An arginine on one of the target's loops is the landmark of this site, where the starting binder meets it with a glutamate, a tyrosine and a methionine. The target is a microcin J25-processing protein McjB C-terminal domain-containing protein from Rhodospirillales, and the binder is an 84-residue minibinder. All structures and effects here are computed predictions, plausible but not checked by experiment.

Target sequence: MFERWRRKFRTPGDLALVCAIGWFMWQVPRRLKRSELPDFLDEVRQLPRPSAADPAASVERIIRLRRPWFRLPWLAPYNTCFMRAMTLYRFVDAPGRDLRIHFVIEDGRRQGDRLRSHAWVTIDGVVIEEPDLRAAGVSEIYCHRASPAVIATALATGP

Starting binder, the first baseline: MEEELLELDLTNGGKLRVFRVFDEETGEEYIRIEHLVPDPENPDEFETYIYEGPLEEITYLSINPSYIEIRMEDGEINQLPYAR

The predicted pose of the binder on its target:
Amino acid sequence: MFERWRRKFRTPGDLALVCAIGWFMWQVPRRLKRSELPDFLDEVRQLPRPSAADPAASVERIIRLRRPWFRLPWLAPYNTCFMRAMTLYRFVDAPGRDLRIHFVIEDGRRQGDRLRSHAWVTIDGVVIEEPDLRAAGVSEIYCHRASPAVIATALATGP
Amino acid sequence: MEEELLELDLTNGGKLRVFRVFDEETGEEYIRIEHLVPDPENPDEFETYIYEGPLEEITYLSINPSYIEIRMEDGEINQLPYAR
């Protein structure tokens, strides 16, 4: 989208994205109370998102513009790996790449350990933002792959 | 006295089971989460991880069709989405 050197909030496009992220964060728990997870994630990937020069630039922008919301006291506790992964999955622009969101539980092998759940996004199998826990013993709850259909849908509508 | 709230089959062959438990001797109510992990050396057996955190540490519990949210007294929030 629009990009300025060294500034993170340079254009109306950045402000719009900040607002869209905030709105999405408030919708996620509400939607998951009423919707099946696969259907919701399909819908999430069909929604519009800003274009990016490459996936890394897209990720950096989302992390930067998401951060102000987590400074609010009532939202700070929701700075969880789940919510971070969801904001990435909603807004990352990675056309032609294998984009997935993963939901897992750590295998609870230590005595007295609390059950811990995690979420992360992968692009072409590479974990972004979060620690890569695949070697540390995790049990997968669910994995969703983004549909590649956005361009194909546009071509199908034709002239 | 136990009420099973959720049971999920995991992709590794394990399970996640969530119970609401009432301890008649103490009068306490708590959440028990059982995570059954397949033992690679004994495939017919599970290593079971049990969390039975006292309910006085849980200030909010919501179990929904695709989502569990657990809020702890110390302010930590656990969000666990799932598909059936």

## Mutant 1: E76D and I77W

Predicted binding verdict, E76D with I77W in the binder: much worse. In the baseline, Glu76 forms a salt bridge with target Arg114, and Ile77 rests on target Pro77 and Tyr78. The mutant cannot be placed reliably, so aspartate's shorter reach and tryptophan's bulk are only suspects.

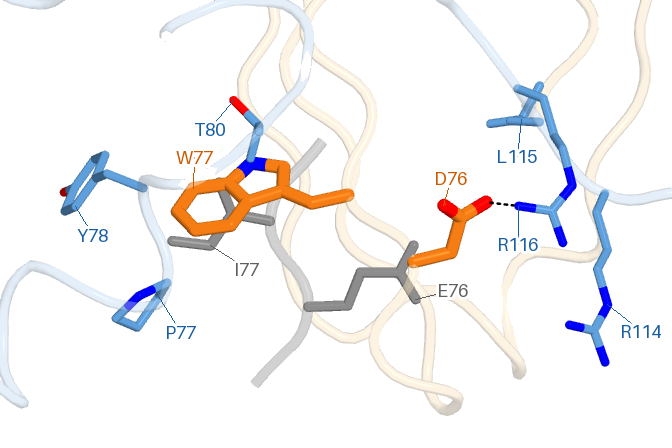
E76D and I77W near target Pro77, Tyr78 and Arg114, with old side chains gray, new ones orange and target residues blue. Each close-up shows one of several predicted models, with close polar atoms joined by dashes; some don't hold up in repeat predictions, and the text doesn't count them.

## Mutant 2: G53N and N64Y

Change: G53N with N64Y. Expected effect on the binder's hold: tighter. Gly53 has no stable contact, whereas Asn53 lies against target Arg114 and hydrogen-bonds to the target's Leu115 backbone. Tyr64 touches target Lys33, as the asparagine does. Either mutation could supply the gain, and both enter the baseline.

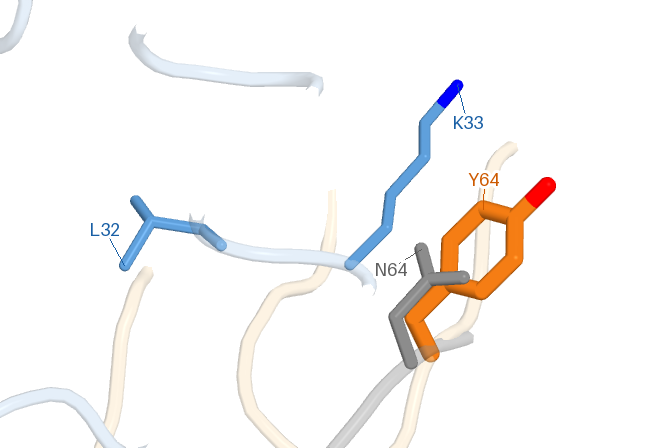
N64Y beside target Leu32 and Lys33.

## Mutant 3: Y51K and N53D

For binding, Y51K with N53D is predicted to be harmful. The binder's Tyr51 spans target Ile105, Gly108, Arg114 and Leu115 and bonds to the Glu106 backbone, while lysine reaches only Leu115. Asp53 stays against target Arg114 but loses the backbone hydrogen bond, perhaps because aspartate lacks an amide donor.

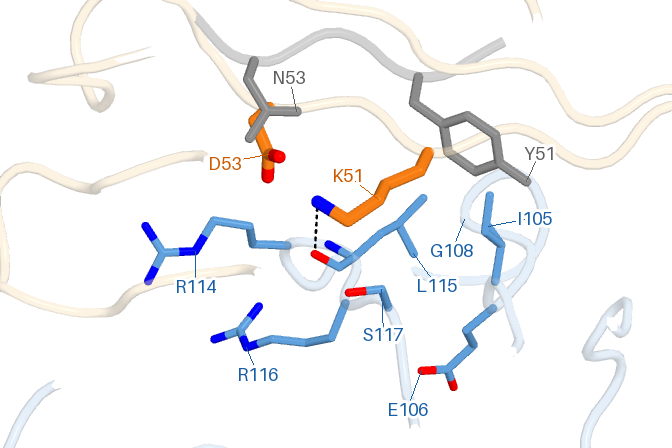
Y51K and N53D with target Ile105, Arg114 and Leu115.

## Mutant 4: Q79Y

If Q79Y is introduced, the computed verdict is impaired binding. Gln79, on the binder's last strand, hydrogen-bonds to target Thr80 and leans on Phe82. Tyrosine loses both contacts, keeping just the main-chain bond to target Ser117. The slimmer amide seems to suit this spot better.

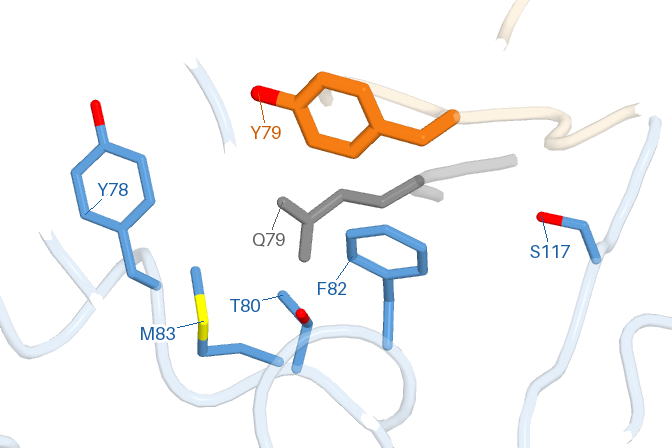
Q79Y among target Thr80, Phe82 and Ser117.

## Mutant 5: L80F

Modelled binding, given L80F, drops. Phenylalanine keeps leucine's contacts with target Ile105 and Ser117 and adds Leu115, but the binder's Asn53 loses its bond to that leucine's backbone. The larger ring may nudge the target loop out of position.

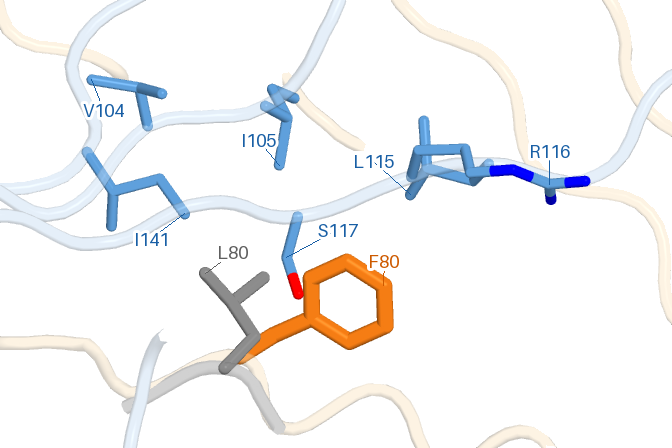
L80F facing target Ile105, Leu115 and Ser117.

## Mutant 6: Y64E and I77G

Predicted verdict for Y64E with I77G: binding worsens greatly. Baseline Tyr64 touches target Lys33, and Ile77 sits on target Pro77 and Thr80. Glycine would remove the latter packing and could loosen the strand, but the mutant has no trustworthy bound arrangement in which to check this.

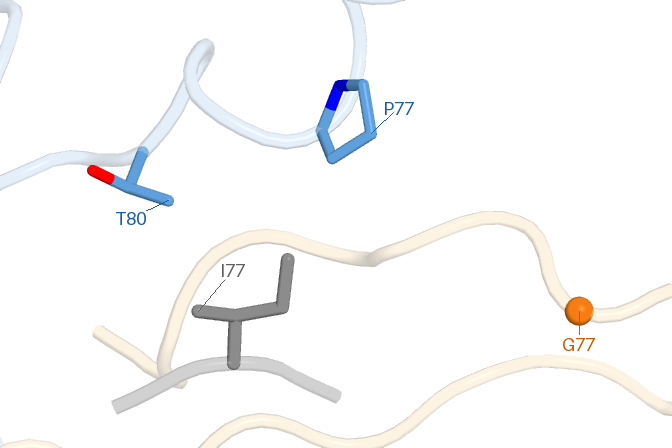
I77G near target Pro77 and Thr80, with the mutant laid onto the baseline's pose.

## Mutant 7: P65K

Change: P65K. Modelled hold on the target: tighter. Pro65, in a binder loop, has no lasting partner, while lysine lies along target Glu36 and forms a salt bridge with it. That pairing apparently outweighs losing the binder's Arg84 bridge to the same glutamate and its Asn78 contact with target Arg116. P65K joins the baseline.

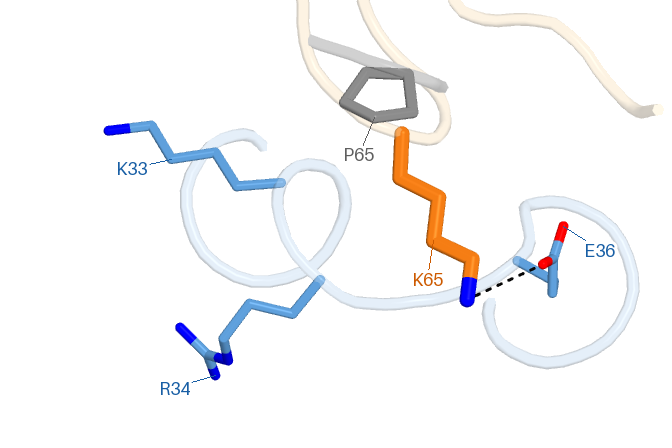
P65K beside target Lys33, Arg34 and Glu36.

## Mutant 8: Y51W and N78W

For binding, Y51W with N78W is expected to do harm. Trp51 keeps target Arg114 and Leu115 but gives up tyrosine's bonds to the Glu106 and Gly108 backbone. Trp78 trades asparagine's hydrogen bonds with target Leu115 and Ser117 for contact with Arg116. Bulk seems a poor substitute for these polar links, though neither mutation is tested alone.

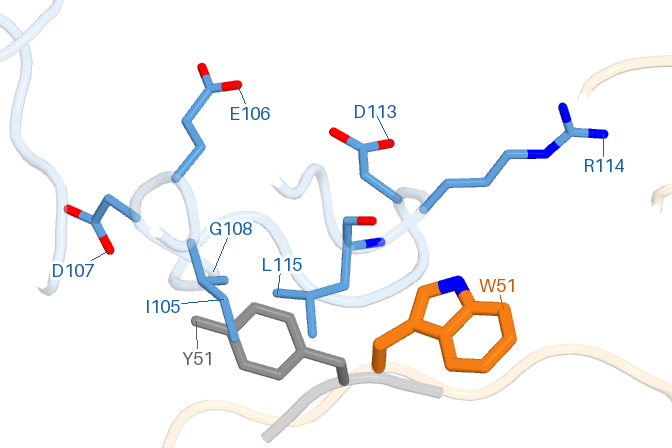
Y51W with target Glu106, Gly108, Arg114 and Leu115.

## Mutant 9: R71E

If R71E goes in, the prediction is weaker binding. The binder's Arg71 hydrogen-bonds to target Tyr78, while glutamate finds no consistent partner, probably because it is too short. The backbone bond between binder Glu52 and target Asp113 also disappears.

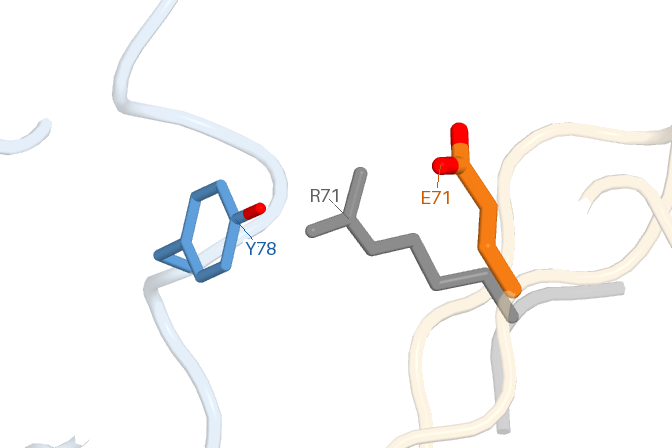
R71E opposite target Tyr78.

## Mutant 10: H35Y and E76A

Given H35Y and E76A, computed binding falls. Tyr35 keeps histidine's contacts with target Ser139 and Ile141, adding Ile105 and a bond to the Glu140 backbone. Ala76, however, forfeits salt bridges to target Arg114 and Arg116. The lost charge is the likelier cause, although the pair leaves that unproven.

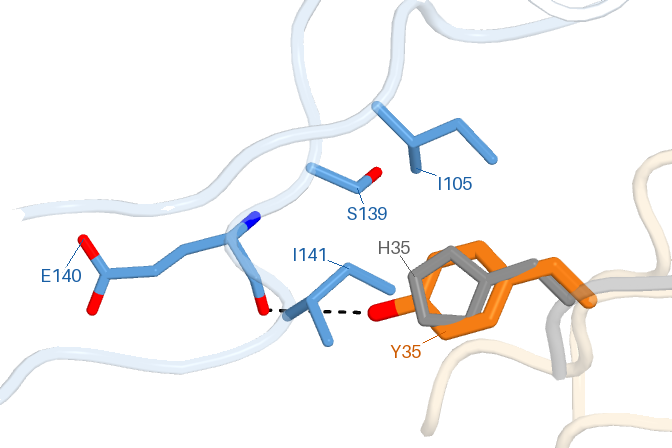
H35Y near target Ile105, Ser139, Glu140 and Ile141.

## Mutant 11: N12G and E52K

Predicted binding verdict, N12G with E52K: steady. Gly12 loses asparagine's bond to the target's Glu140 backbone. Lys52, like glutamate, touches target Gly112 and pairs backbone to backbone with Asp113, which may explain why reversing the charge is tolerated. Neither mutation is kept.

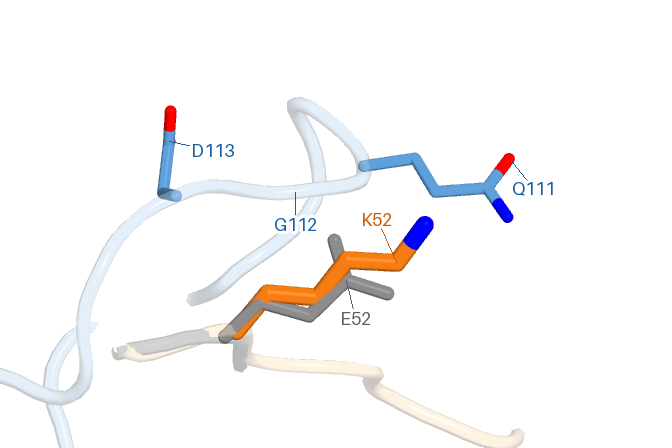
E52K alongside target Gln111, Gly112 and Asp113.

## Mutant 12: Y64E

Change: Y64E alone. Expected hold: neither tighter nor looser. Glutamate rests against target Lys33 as tyrosine does, without forming a salt bridge, and the baseline keeps Tyr64. This points to I77G as the trouble in mutant 6, with the caveat that the baseline has since gained Lys65.

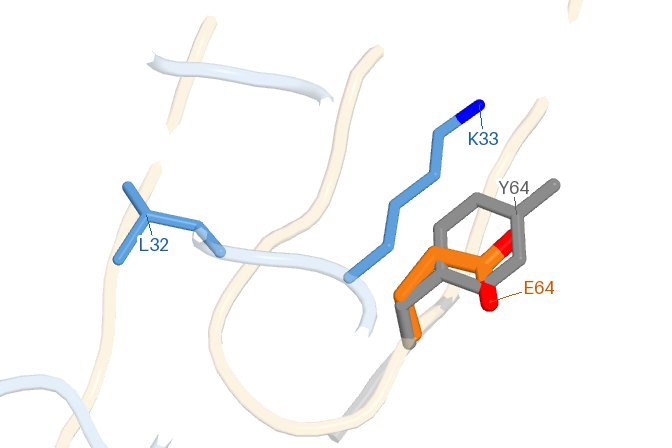
Y64E next to target Leu32 and Lys33.

## Mutant 13: N12F

For modelled binding, N12F is inconsequential. This binder loop residue exchanges its hydrogen bond to the target's Glu140 backbone for packing along Glu140 through Cys143. With glycine also tolerated, the position appears to matter little. Asn12 stays.

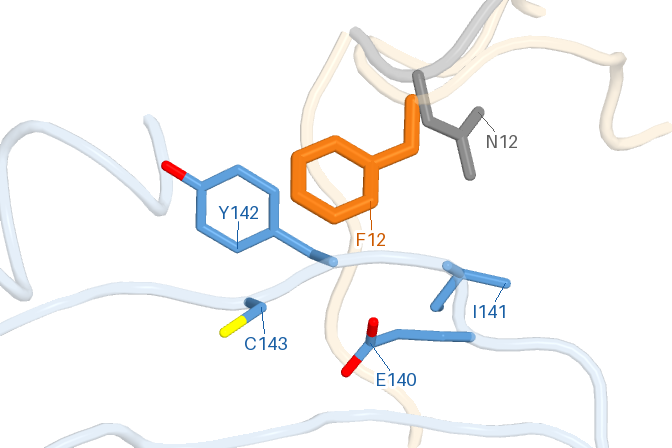
N12F along target Glu140, Ile141, Tyr142 and Cys143.

## Mutant 14: S66V

If S66V is introduced, the predicted verdict is severe impairment. Ser66 ties its binder loop to the target backbone at Leu32, Ser35 and Leu37. Valine touches target Leu32 and Glu36 but makes none of those hydrogen bonds, and binder Lys65 stops packing against Glu36. A branched side chain with no hydroxyl probably cannot settle into this polar niche.

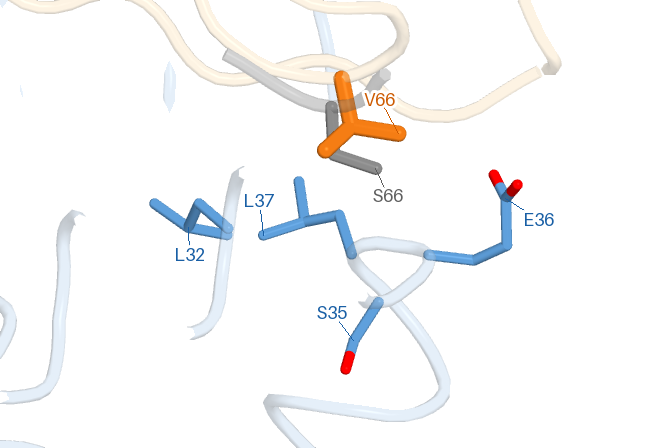
S66V among target Leu32, Ser35, Glu36 and Leu37.

## Mutant 15: K65T and Y67V

Expected binding, given K65T and Y67V, drops sharply. Thr65 bonds to the target's Lys33 backbone and touches Arg34 through Glu36, but the salt bridge is gone. Tyr67 covers target Pro29, Leu32 and Phe82, whereas valine reaches only Leu32. Both losses could contribute.

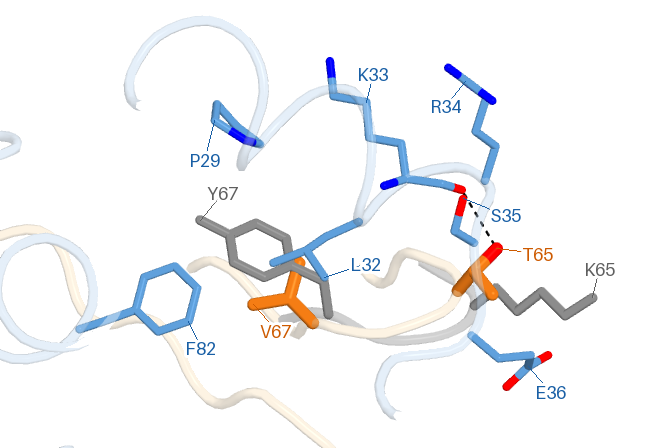
K65T and Y67V with target Pro29, Leu32, Glu36 and Phe82.

## Mutant 16: Y64W

Computed binding verdict, Y64W: steady. Tryptophan lies against target Lys33 just as tyrosine and glutamate do, so this contact seems undemanding about the side chain. The baseline is unchanged.

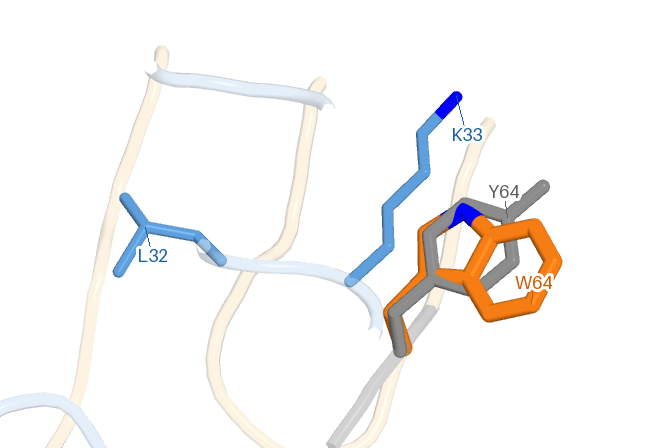
Y64W beside target Leu32 and Lys33.

## Mutant 17: E76K and L80Y

Change: E76K with L80Y. Predicted hold: far looser. Lys76 replaces the salt bridges to target Arg114 and Arg116 with a positive charge close to Arg114. Tyr80 keeps leucine's contacts and adds packing and a backbone bond at target Leu115. Repulsion is a plausible cause, but mutant 5 suggests the ring may cost something too.

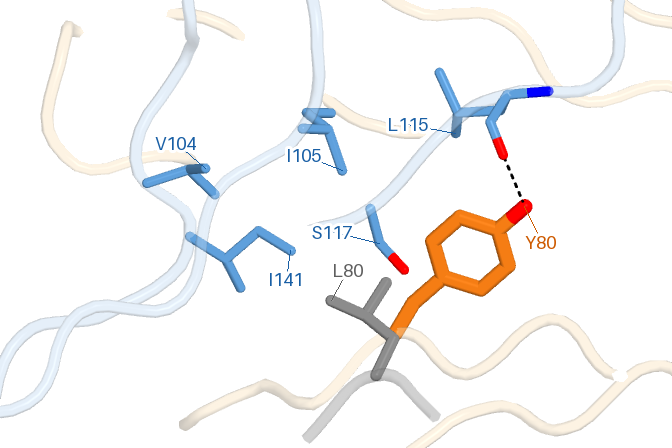
L80Y facing target Ile105, Leu115 and Ser117.

## What this target wants

The best design is mutant 7, which carries G53N, N64Y and P65K. It is predicted to bind far better than the start, with a confidently modelled interface.

Final sequence: MEEELLELDLTNGGKLRVFRVFDEETGEEYIRIEHLVPDPENPDEFETYIYENPLEEITYLSIYKSYIEIRMEDGEINQLPYAR

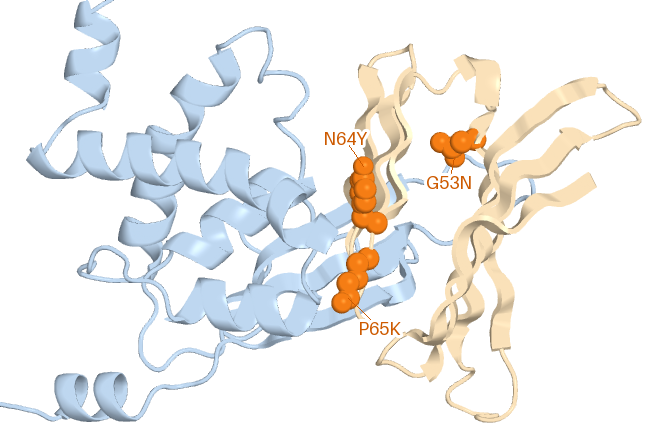
The final complex, with the target pale blue, the binder pale orange and the side chains from G53N, N64Y and P65K as orange spheres.

The predictions favor a binder that hydrogen-bonds to the target's exposed backbone. Against the target stretch from Pro29 to Leu37, that means a small hydroxyl at binder position 66, flanked by a lysine at 65 for target Glu36 and probably an aromatic ring at 67. Along target Ile105 to Ser117, they favor the binder's Tyr51, Asn53 and Asn78, with Glu76 answering the arginines, though this evidence comes from paired mutations.

Around target Pro77 to Phe82, the preferred binder residues are a long donor at 71, a glutamine at 79 and probably an isoleucine at 77. Binder positions 12 and 64 appear permissive. The predictions argue against aromatic rings at 79 or 80, valine at 66, glutamate at 71 and, less certainly, removing or reversing the charge at 76. Extra packing alone does not reliably improve predicted binding here, especially when it costs a hydrogen bond.